# Shaping a minibinder for an archaeal CRM domain

Glutamines, acidic side chains and a histidine share this site with a few greasy residues, spread over helices and loops. A binder has to cover the nonpolar patches while compensating the polar groups for any water it displaces. The target is a CRM domain-containing protein from a Euryarchaeota archaeon, and the binder is a 75-residue miniprotein. All structures and binding effects here are computational predictions, with no experimental measurements behind them.

Target sequence: MSKIPLDIQKLANSRDFQPSVRIGKSGITDSLVQEIDEQLSRKELVKIKINRGLFQRDQIKQVWQHLSTETNSNIVISRGNVCVLWR

Starting binder: QEEELASIFLFLYFQRKAGKLPSRLRAKGFSEEEVREIESLAEAIGGKPFDADEPAAQAMEKYAPKLEELRKQLQ

In silico complex, binder last:
Amino acid sequence: MSKIPLDIQKLANSRDFQPSVRIGKSGITDSLVQEIDEQLSRKELVKIKINRGLFQRDQIKQVWQHLSTETNSNIVISRGNVCVLWR
Amino acid sequence: QEEELASIFLFLYFQRKAGKLPSRLRAKGFSEEEVREIESLAEAIGGKPFDADEPAAQAMEKYAPKLEELRKQLQ
Repeated sequence: MSKIPLDIQKLANSRDFQPSVRIGKSGITDSLVQEIDEQLSRKELVKIKINRGLFQRDQIKQVWQHLSTETNSNIVISRGNVCVLWR
Repeated sequence: QEEELASIFLFLYFQRKAGKLPSRLRAKGFSEEEVREIESLAEAIGGKPFDADEPAAQAMEKYAPKLEELRKQLQ
């Protein structure tokens, strides 16, 4: 069981930290998972935003859990349509 | 309506990825023929819930109410 370091939590919450991945009507694809995985290989934190109005509120949580599992990463923040993954 | 079907297809996608779709459909009372049709439609759409063409959307509409019930029960 890994702990998320405090400095990682602070970086993830930074107001200057912008999403680098967006999920639109193309949905959850292998290409999306591959892009997230590649970004996580280059940088410790990846911020993901789901475009508004695409998914039910309870399903957004399932999307985050799915992406975390597929990329072998940790969810640092999940809030509304935004998630930050760390690996 | 497009959003409702998309919600159903995304739900089916996650159940398929977990390997639990046929068993959960049977437990909800879908017949074997219905299970086969739902699985076929879900496989064709995959993780792209807004990509259903008109025939696929029409075929799924008759299952949508019961599938929505199942989705809510499994939250």

In the starting model, the binder's first helix lies against target residues including F55, Q59, Q62, V63 and H66, while a binder loop meets the target loop around K25 and I28. Each step modifies the template, meaning the best design so far, and only an improvement replaces it.

## 1. A59G

With A59G in its fourth helix, the design is a better predicted binder and becomes the template. Neither alanine nor glycine keeps a steady hold on the target, so any effect is probably indirect. Elsewhere, binder K17 gains a salt bridge to target D30, and binder P49 settles against target K25 and L54. Binder S7 loses its hydrogen bonding to target Q59, and binder K48 leaves target T29.

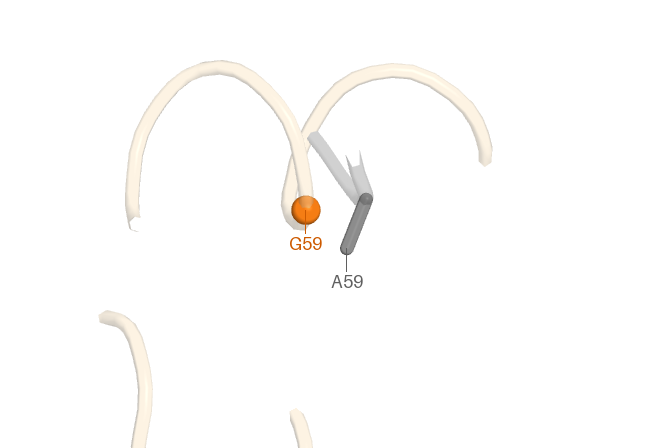
A59G, with no target residue near enough to draw; close-ups show the old side chain in gray, the new in orange and target residues in blue. In every panel, a dashed line is a polar contact in that particular model; only those that persist from model to model count as bonds in the text.

## 2. Y13K

Y13K, in the first helix, is strongly disfavored by the calculation. The template's tyrosine rests on target I28, whereas the lysine variant cannot be placed reliably. A flexible, charged side chain is probably a poor replacement for a broad ring beside that nonpolar residue.

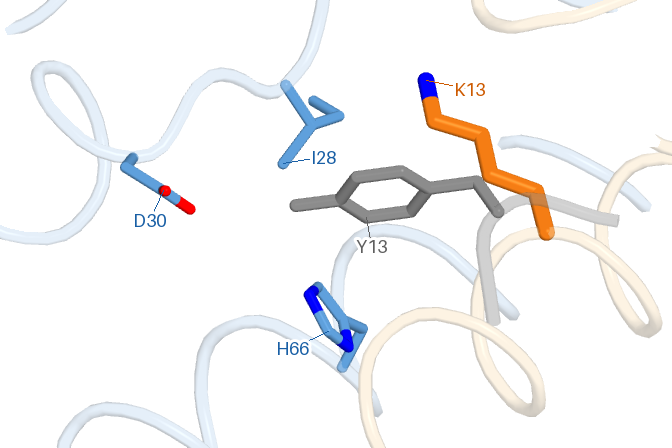
Y13K with target I28, D30 and H66.

## 3. G47M

The loop substitution G47M is expected to give a much weaker binder. Binder G47 forms a backbone-to-backbone hydrogen bond with target I28, and with methionine no convincing complex emerges. Glycine may allow a close approach, or a backbone conformation, that a side chain would hinder.

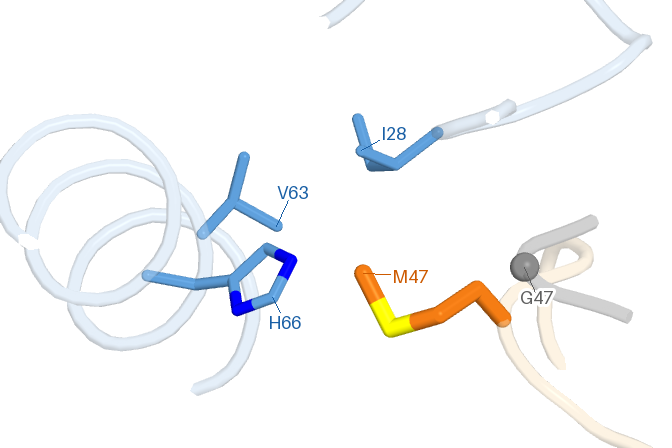
G47M with target I28, V63 and H66.

## 4. F14H and P22A

F14H in the first helix and P22A in the second together make a better predicted binder, and both are kept. Phenylalanine lay against target Q62, V63 and H66; histidine instead hydrogen-bonds to H66 and touches T69. Nearby, binder A6 meets target Q59, and binder S7 gains hydrogen bonding to target Q62.

A polar ring plausibly suits this polar patch. Binder position 22 makes no lasting contact, but removing a proline could help its helix, so neither substitution can take sole credit.

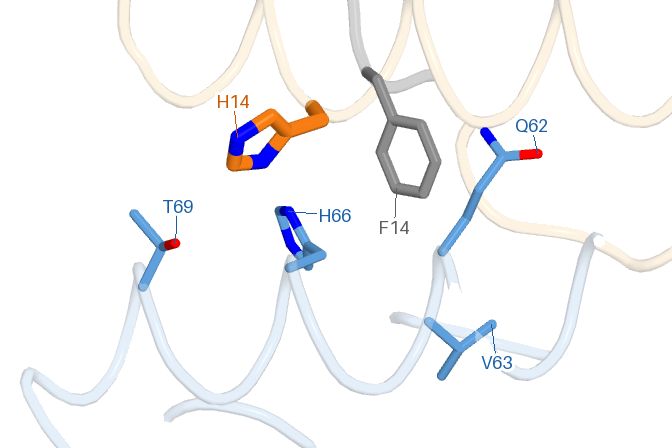
F14H with target Q62, V63, H66 and T69.

## 5. K17F and R71E

Combining K17F in the first helix with R71E in the fourth yields a far poorer predicted binder. Binder K17 pairs with target D30 and leans on H66, while binder R71 only grazes target Q62. The variant has no dependable pose. Phenylalanine cannot form the salt bridge, a likely cost, though the charge reversal at 71 may also contribute.

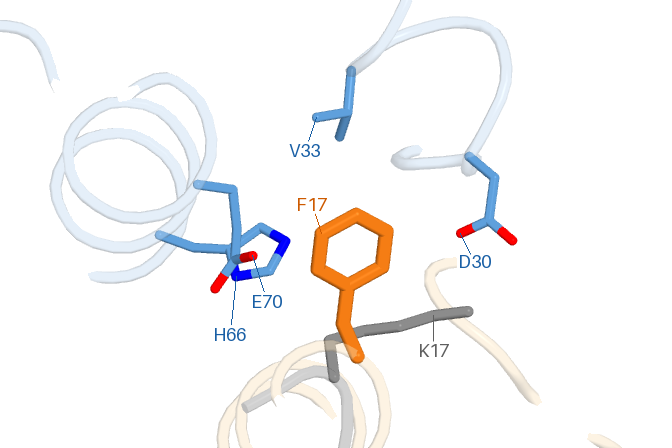
K17F with target D30, V33, H66 and E70.

## 6. Q1S

The calculation favors Q1S, at the binder's N-terminus, and the serine joins the template. Neither residue has a persistent contact with the target, so the contacts leave this gain unexplained.

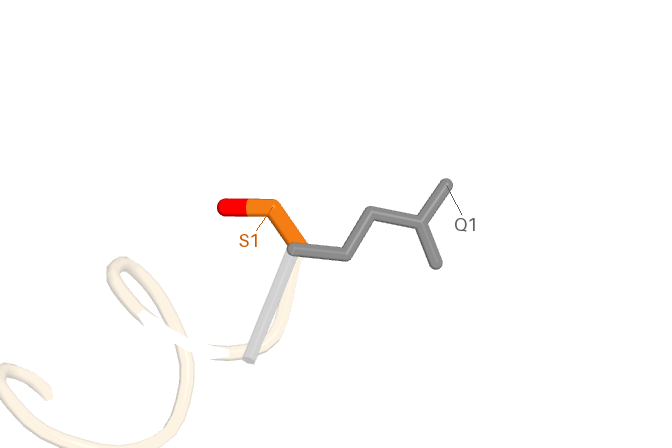
Q1S, with no target residue close enough to draw.

## 7. G47K and P49D

G47K and P49D, in the same binder loop, are expected to weaken binding greatly. In the template, G47 bonds to the backbone of target I28, and P49 nestles against target K25, L54 and F55. The variant's placement is uncertain. Either crowding the backbone contact or putting a charge on a nonpolar patch could be responsible.

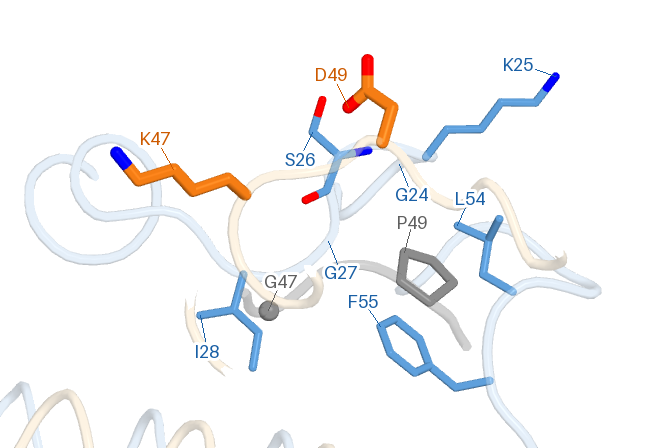
P49D and G47K laid onto the earlier pose, with target K25, G27, I28, L54 and F55.

## 8. E3D and I45M

With E3D in the first helix and I45M in the third, the design is expected to be a stronger binder, and both substitutions carry forward. Aspartate keeps the glutamate's backbone hydrogen bond with target Q59 and adds further hydrogen bonding to it, although it sits near the like charge of target D58. Binder position 45 stays clear of the target, and binder L10 loses touch with target V63.

The shorter acid may be better placed for Q59, but its effect cannot be separated from the methionine's.

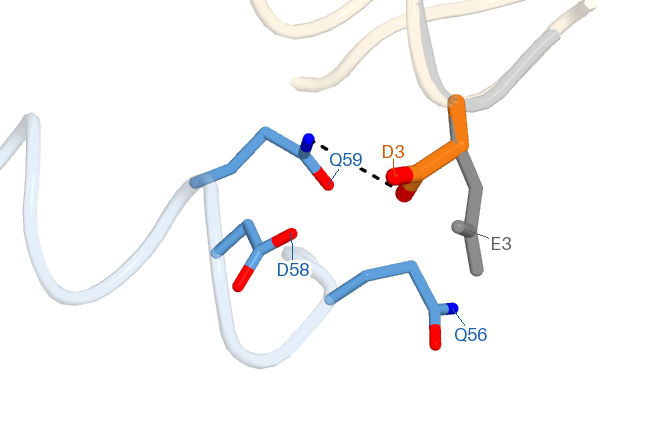
E3D with target Q56, D58 and Q59.

## 9. H14L

H14L, in the first helix, gives a much poorer predicted binder. Leucine packs against target I28, Q62 and H66, but gives up the histidine's hydrogen bond to H66 and its contact with T69. Binder D3 also lets go of target Q59 and leaves D58. New links, a backbone hydrogen bond between binder A6 and target Q59 and a salt bridge between binder R71 and target D58, do not compensate.

Together with step 4, this suggests that position 14 benefits from a hydrogen bond that neither leucine nor phenylalanine can supply.

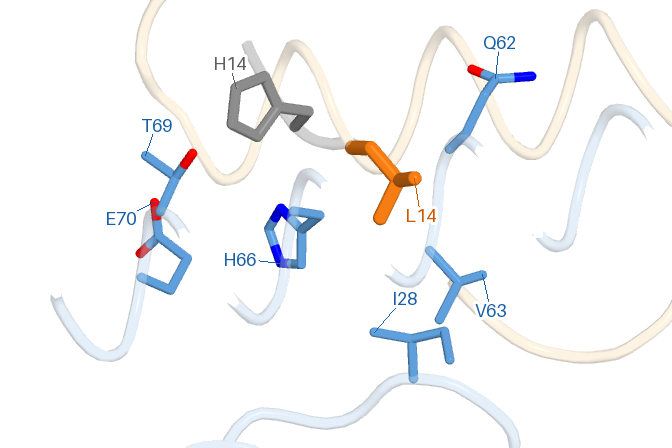
H14L with target I28, Q62, H66 and T69.

## 10. D3T and K48T

The calculation heavily disfavors D3T in the first helix paired with K48T in the loop. Binder D3 hydrogen-bonds to target Q59, whereas binder K48 just brushes target K25, S26, G27 and F55. No trustworthy pose remains. Threonine removes the potential repulsion with target D58, but may bond less well to Q59; the loop substitution could matter too.

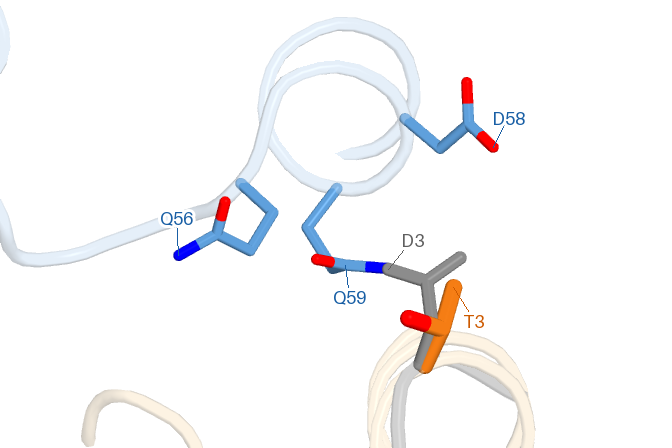
D3T laid onto the earlier pose, with target Q56, D58 and Q59.

## 11. S7L

A far weaker binder is expected from S7L, in the first helix. The template's serine hydrogen-bonds to target Q59 and Q62, and the leucine variant finds no reliable binding position. Leucine lacks the hydroxyl and needs more room, both plausible liabilities next to these glutamines.

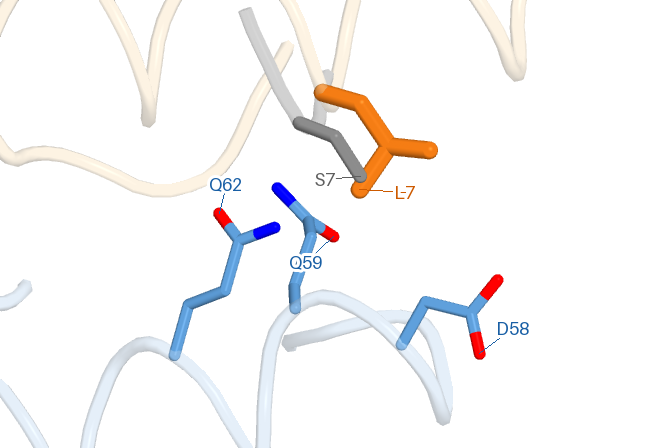
S7L with target D58, Q59 and Q62.

## 12. P49E

On its own, the loop substitution P49E makes a much poorer predicted binder. Proline's contacts with target K25, L54 and F55 give way to an uncertain complex. Although the target lysine might seem to invite an acid, this result and step 7 suggest that a compact nonpolar ring fits better. Proline may also hold the loop in shape.

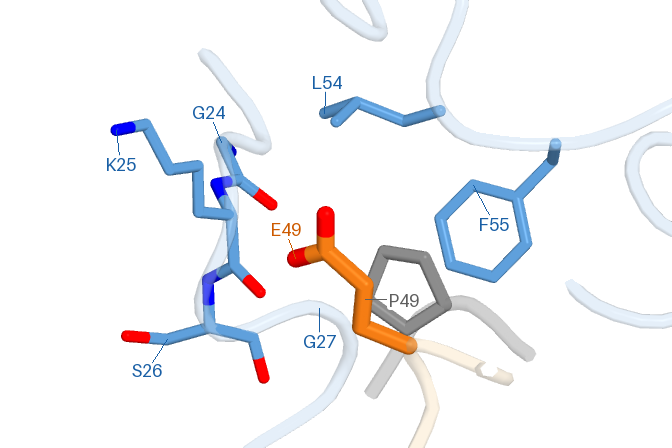
P49E laid onto the earlier pose, with target K25, L54 and F55.

## 13. A6Y

A6Y, in the first helix, is strongly disfavored by the calculation. Alanine touches only target Q59, while tyrosine spreads across F55, Q59, Q62 and V63. Binder L10 also reaches target H66, and binder Y13 hydrogen-bonds to target D30. However, binder D3 and S7 both lose their hydrogen bonds to target Q59. The large ring appears to shift the helix, trading well-placed polar interactions for wider coverage.

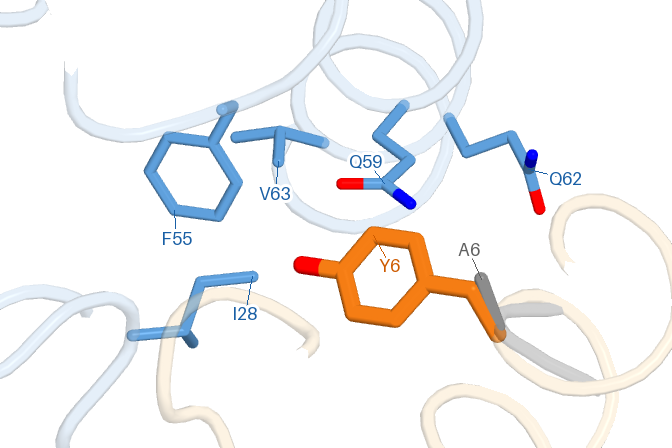
A6Y, with the old binder laid onto the new pose, beside target F55, Q59, Q62 and V63.

## 14. S7A and Y13Q

Making S7A and Y13Q together in the first helix is expected to weaken binding sharply. By now, binder Y13 hydrogen-bonds to the backbone of target I28 and rests on I28 and H66, while binder S7 engages target Q59 and Q62. The variant cannot be positioned with confidence. It lacks both the serine hydroxyl and the aromatic ring, and either loss might suffice.

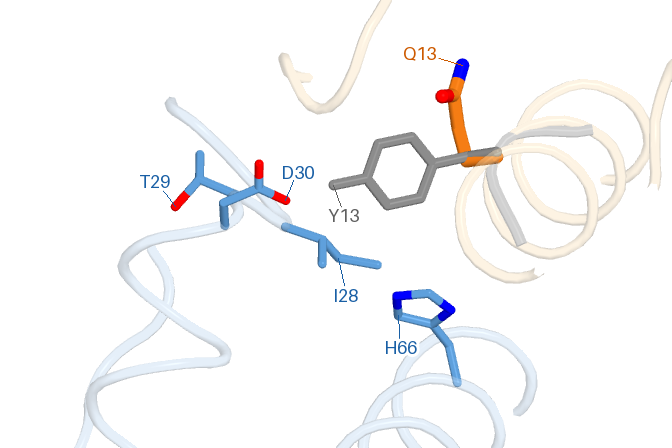
Y13Q laid onto the earlier pose, with target I28, D30 and H66.

## 15. D3N and Y13L

The first-helix pair D3N and Y13L produces a far poorer predicted binder, with no credible pose. Asparagine resembles the aspartate that bonds to target Q59, but lacks its charge. Leucine stays hydrophobic, yet cannot reproduce the tyrosine's side-chain hydrogen bonding or flat face beside target I28. Their separate effects are unknown.

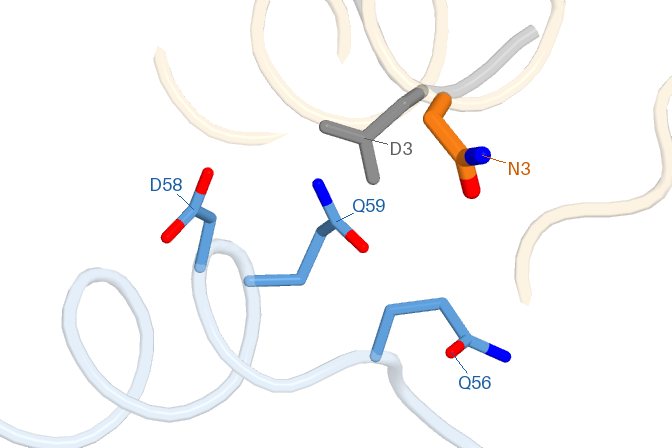
D3N laid onto the earlier pose, with target Q56, D58 and Q59.

## 16. L10F

The calculation strongly disfavors L10F, midway along the first helix. Leucine fits against target F55, Q59 and Q62, whereas phenylalanine leaves the binding arrangement unresolved. Both are nonpolar, so the likely problem is the size and shape of the rigid ring.

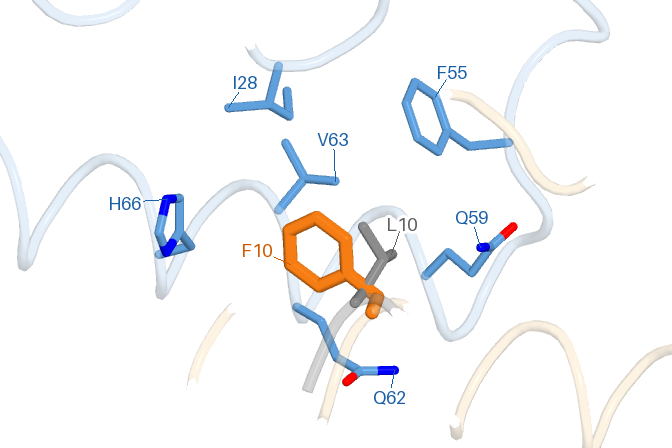
L10F with target F55, Q59, Q62 and V63.

## 17. Y13K and K48R

Y13K in the first helix, now paired with K48R in the loop, is expected to give a much weaker binder. The tyrosine's contacts with target I28 and H66 have no reliable counterpart in the variant. Arginine preserves the charge at a position that only skims the target, so step 2 makes the tyrosine's loss the likelier cause.

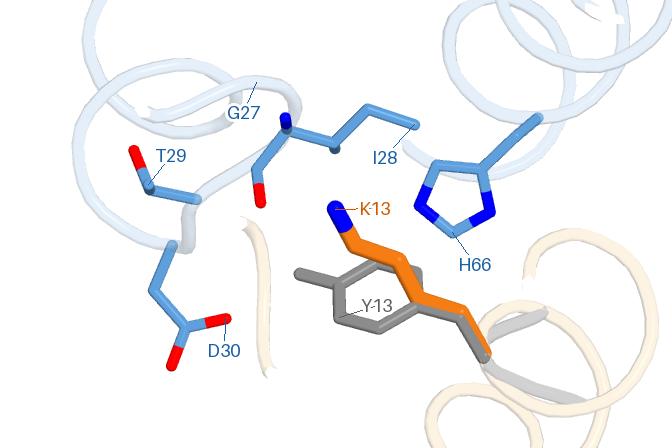
Y13K laid onto the earlier pose, with target I28, D30 and H66.

## 18. Y13N and G47E

With Y13N in the first helix and G47E in the loop, the design is a far poorer predicted binder and has no well-defined pose. Both original residues hydrogen-bond to the backbone of target I28. Asparagine may be too short to stand in for tyrosine, and glutamate may crowd the loop, but this pair cannot distinguish the two.

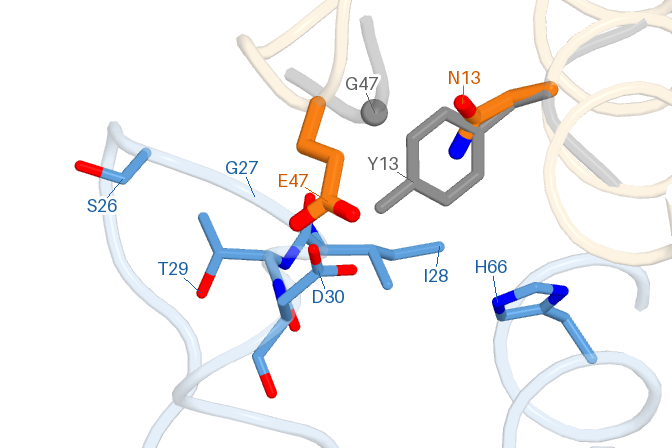
Y13N and G47E laid onto the earlier pose, with target G27, I28, D30 and H66.

## What this target asks of a binder

The best design is the template from step 8, carrying Q1S, E3D, F14H, P22A, I45M and A59G. It is a far better predicted binder than the starting design, and its interface is modelled with confidence.

Final binder: SEDELASIFLFLYHQRKAGKLASRLRAKGFSEEEVREIESLAEAMGGKPFDADEPAAQGMEKYAPKLEELRKQLQ

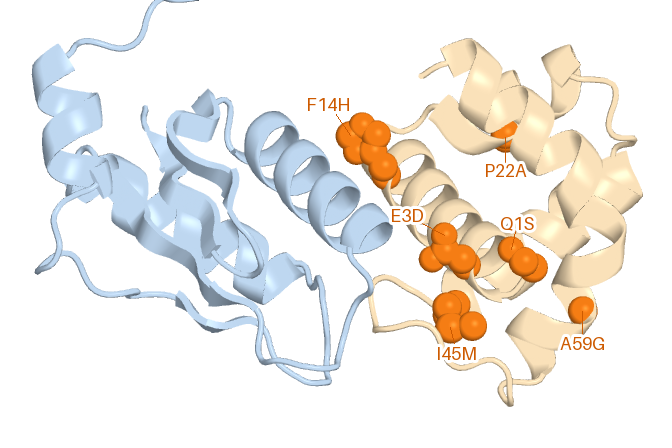
The final complex, with the target in pale blue, the binder in pale orange and side chains that differ from the start as orange spheres.

Along the binder's first helix, the predictions favor small polar residues facing the target's glutamines: D3 for Q59, and S7 for Q59 and Q62. They favor a small A6 and a medium-sized aliphatic L10 beside them. Further along, binder Y13 provides a ring and hydrogen bonding at target I28, binder H14 a polar partner for target H66, and binder K17 a positive charge for target D30. The evidence for D3 and K17 comes only from paired substitutions.

In the binder loop, the predictions favor G47 for the backbone contact with target I28, and P49 against target K25, L54 and F55. The retained substitutions at binder positions 1, 22, 45 and 59 make no steady target contact and offer no clear interface rule.

The calculations argue against aromatic bulk at binder positions 6 and 10, leucine at 7 or 14, a side chain at 47, an acid at 49, and replacing Y13. At this site, they favor a close fit with well-placed hydrogen bonds over extra hydrophobic coverage.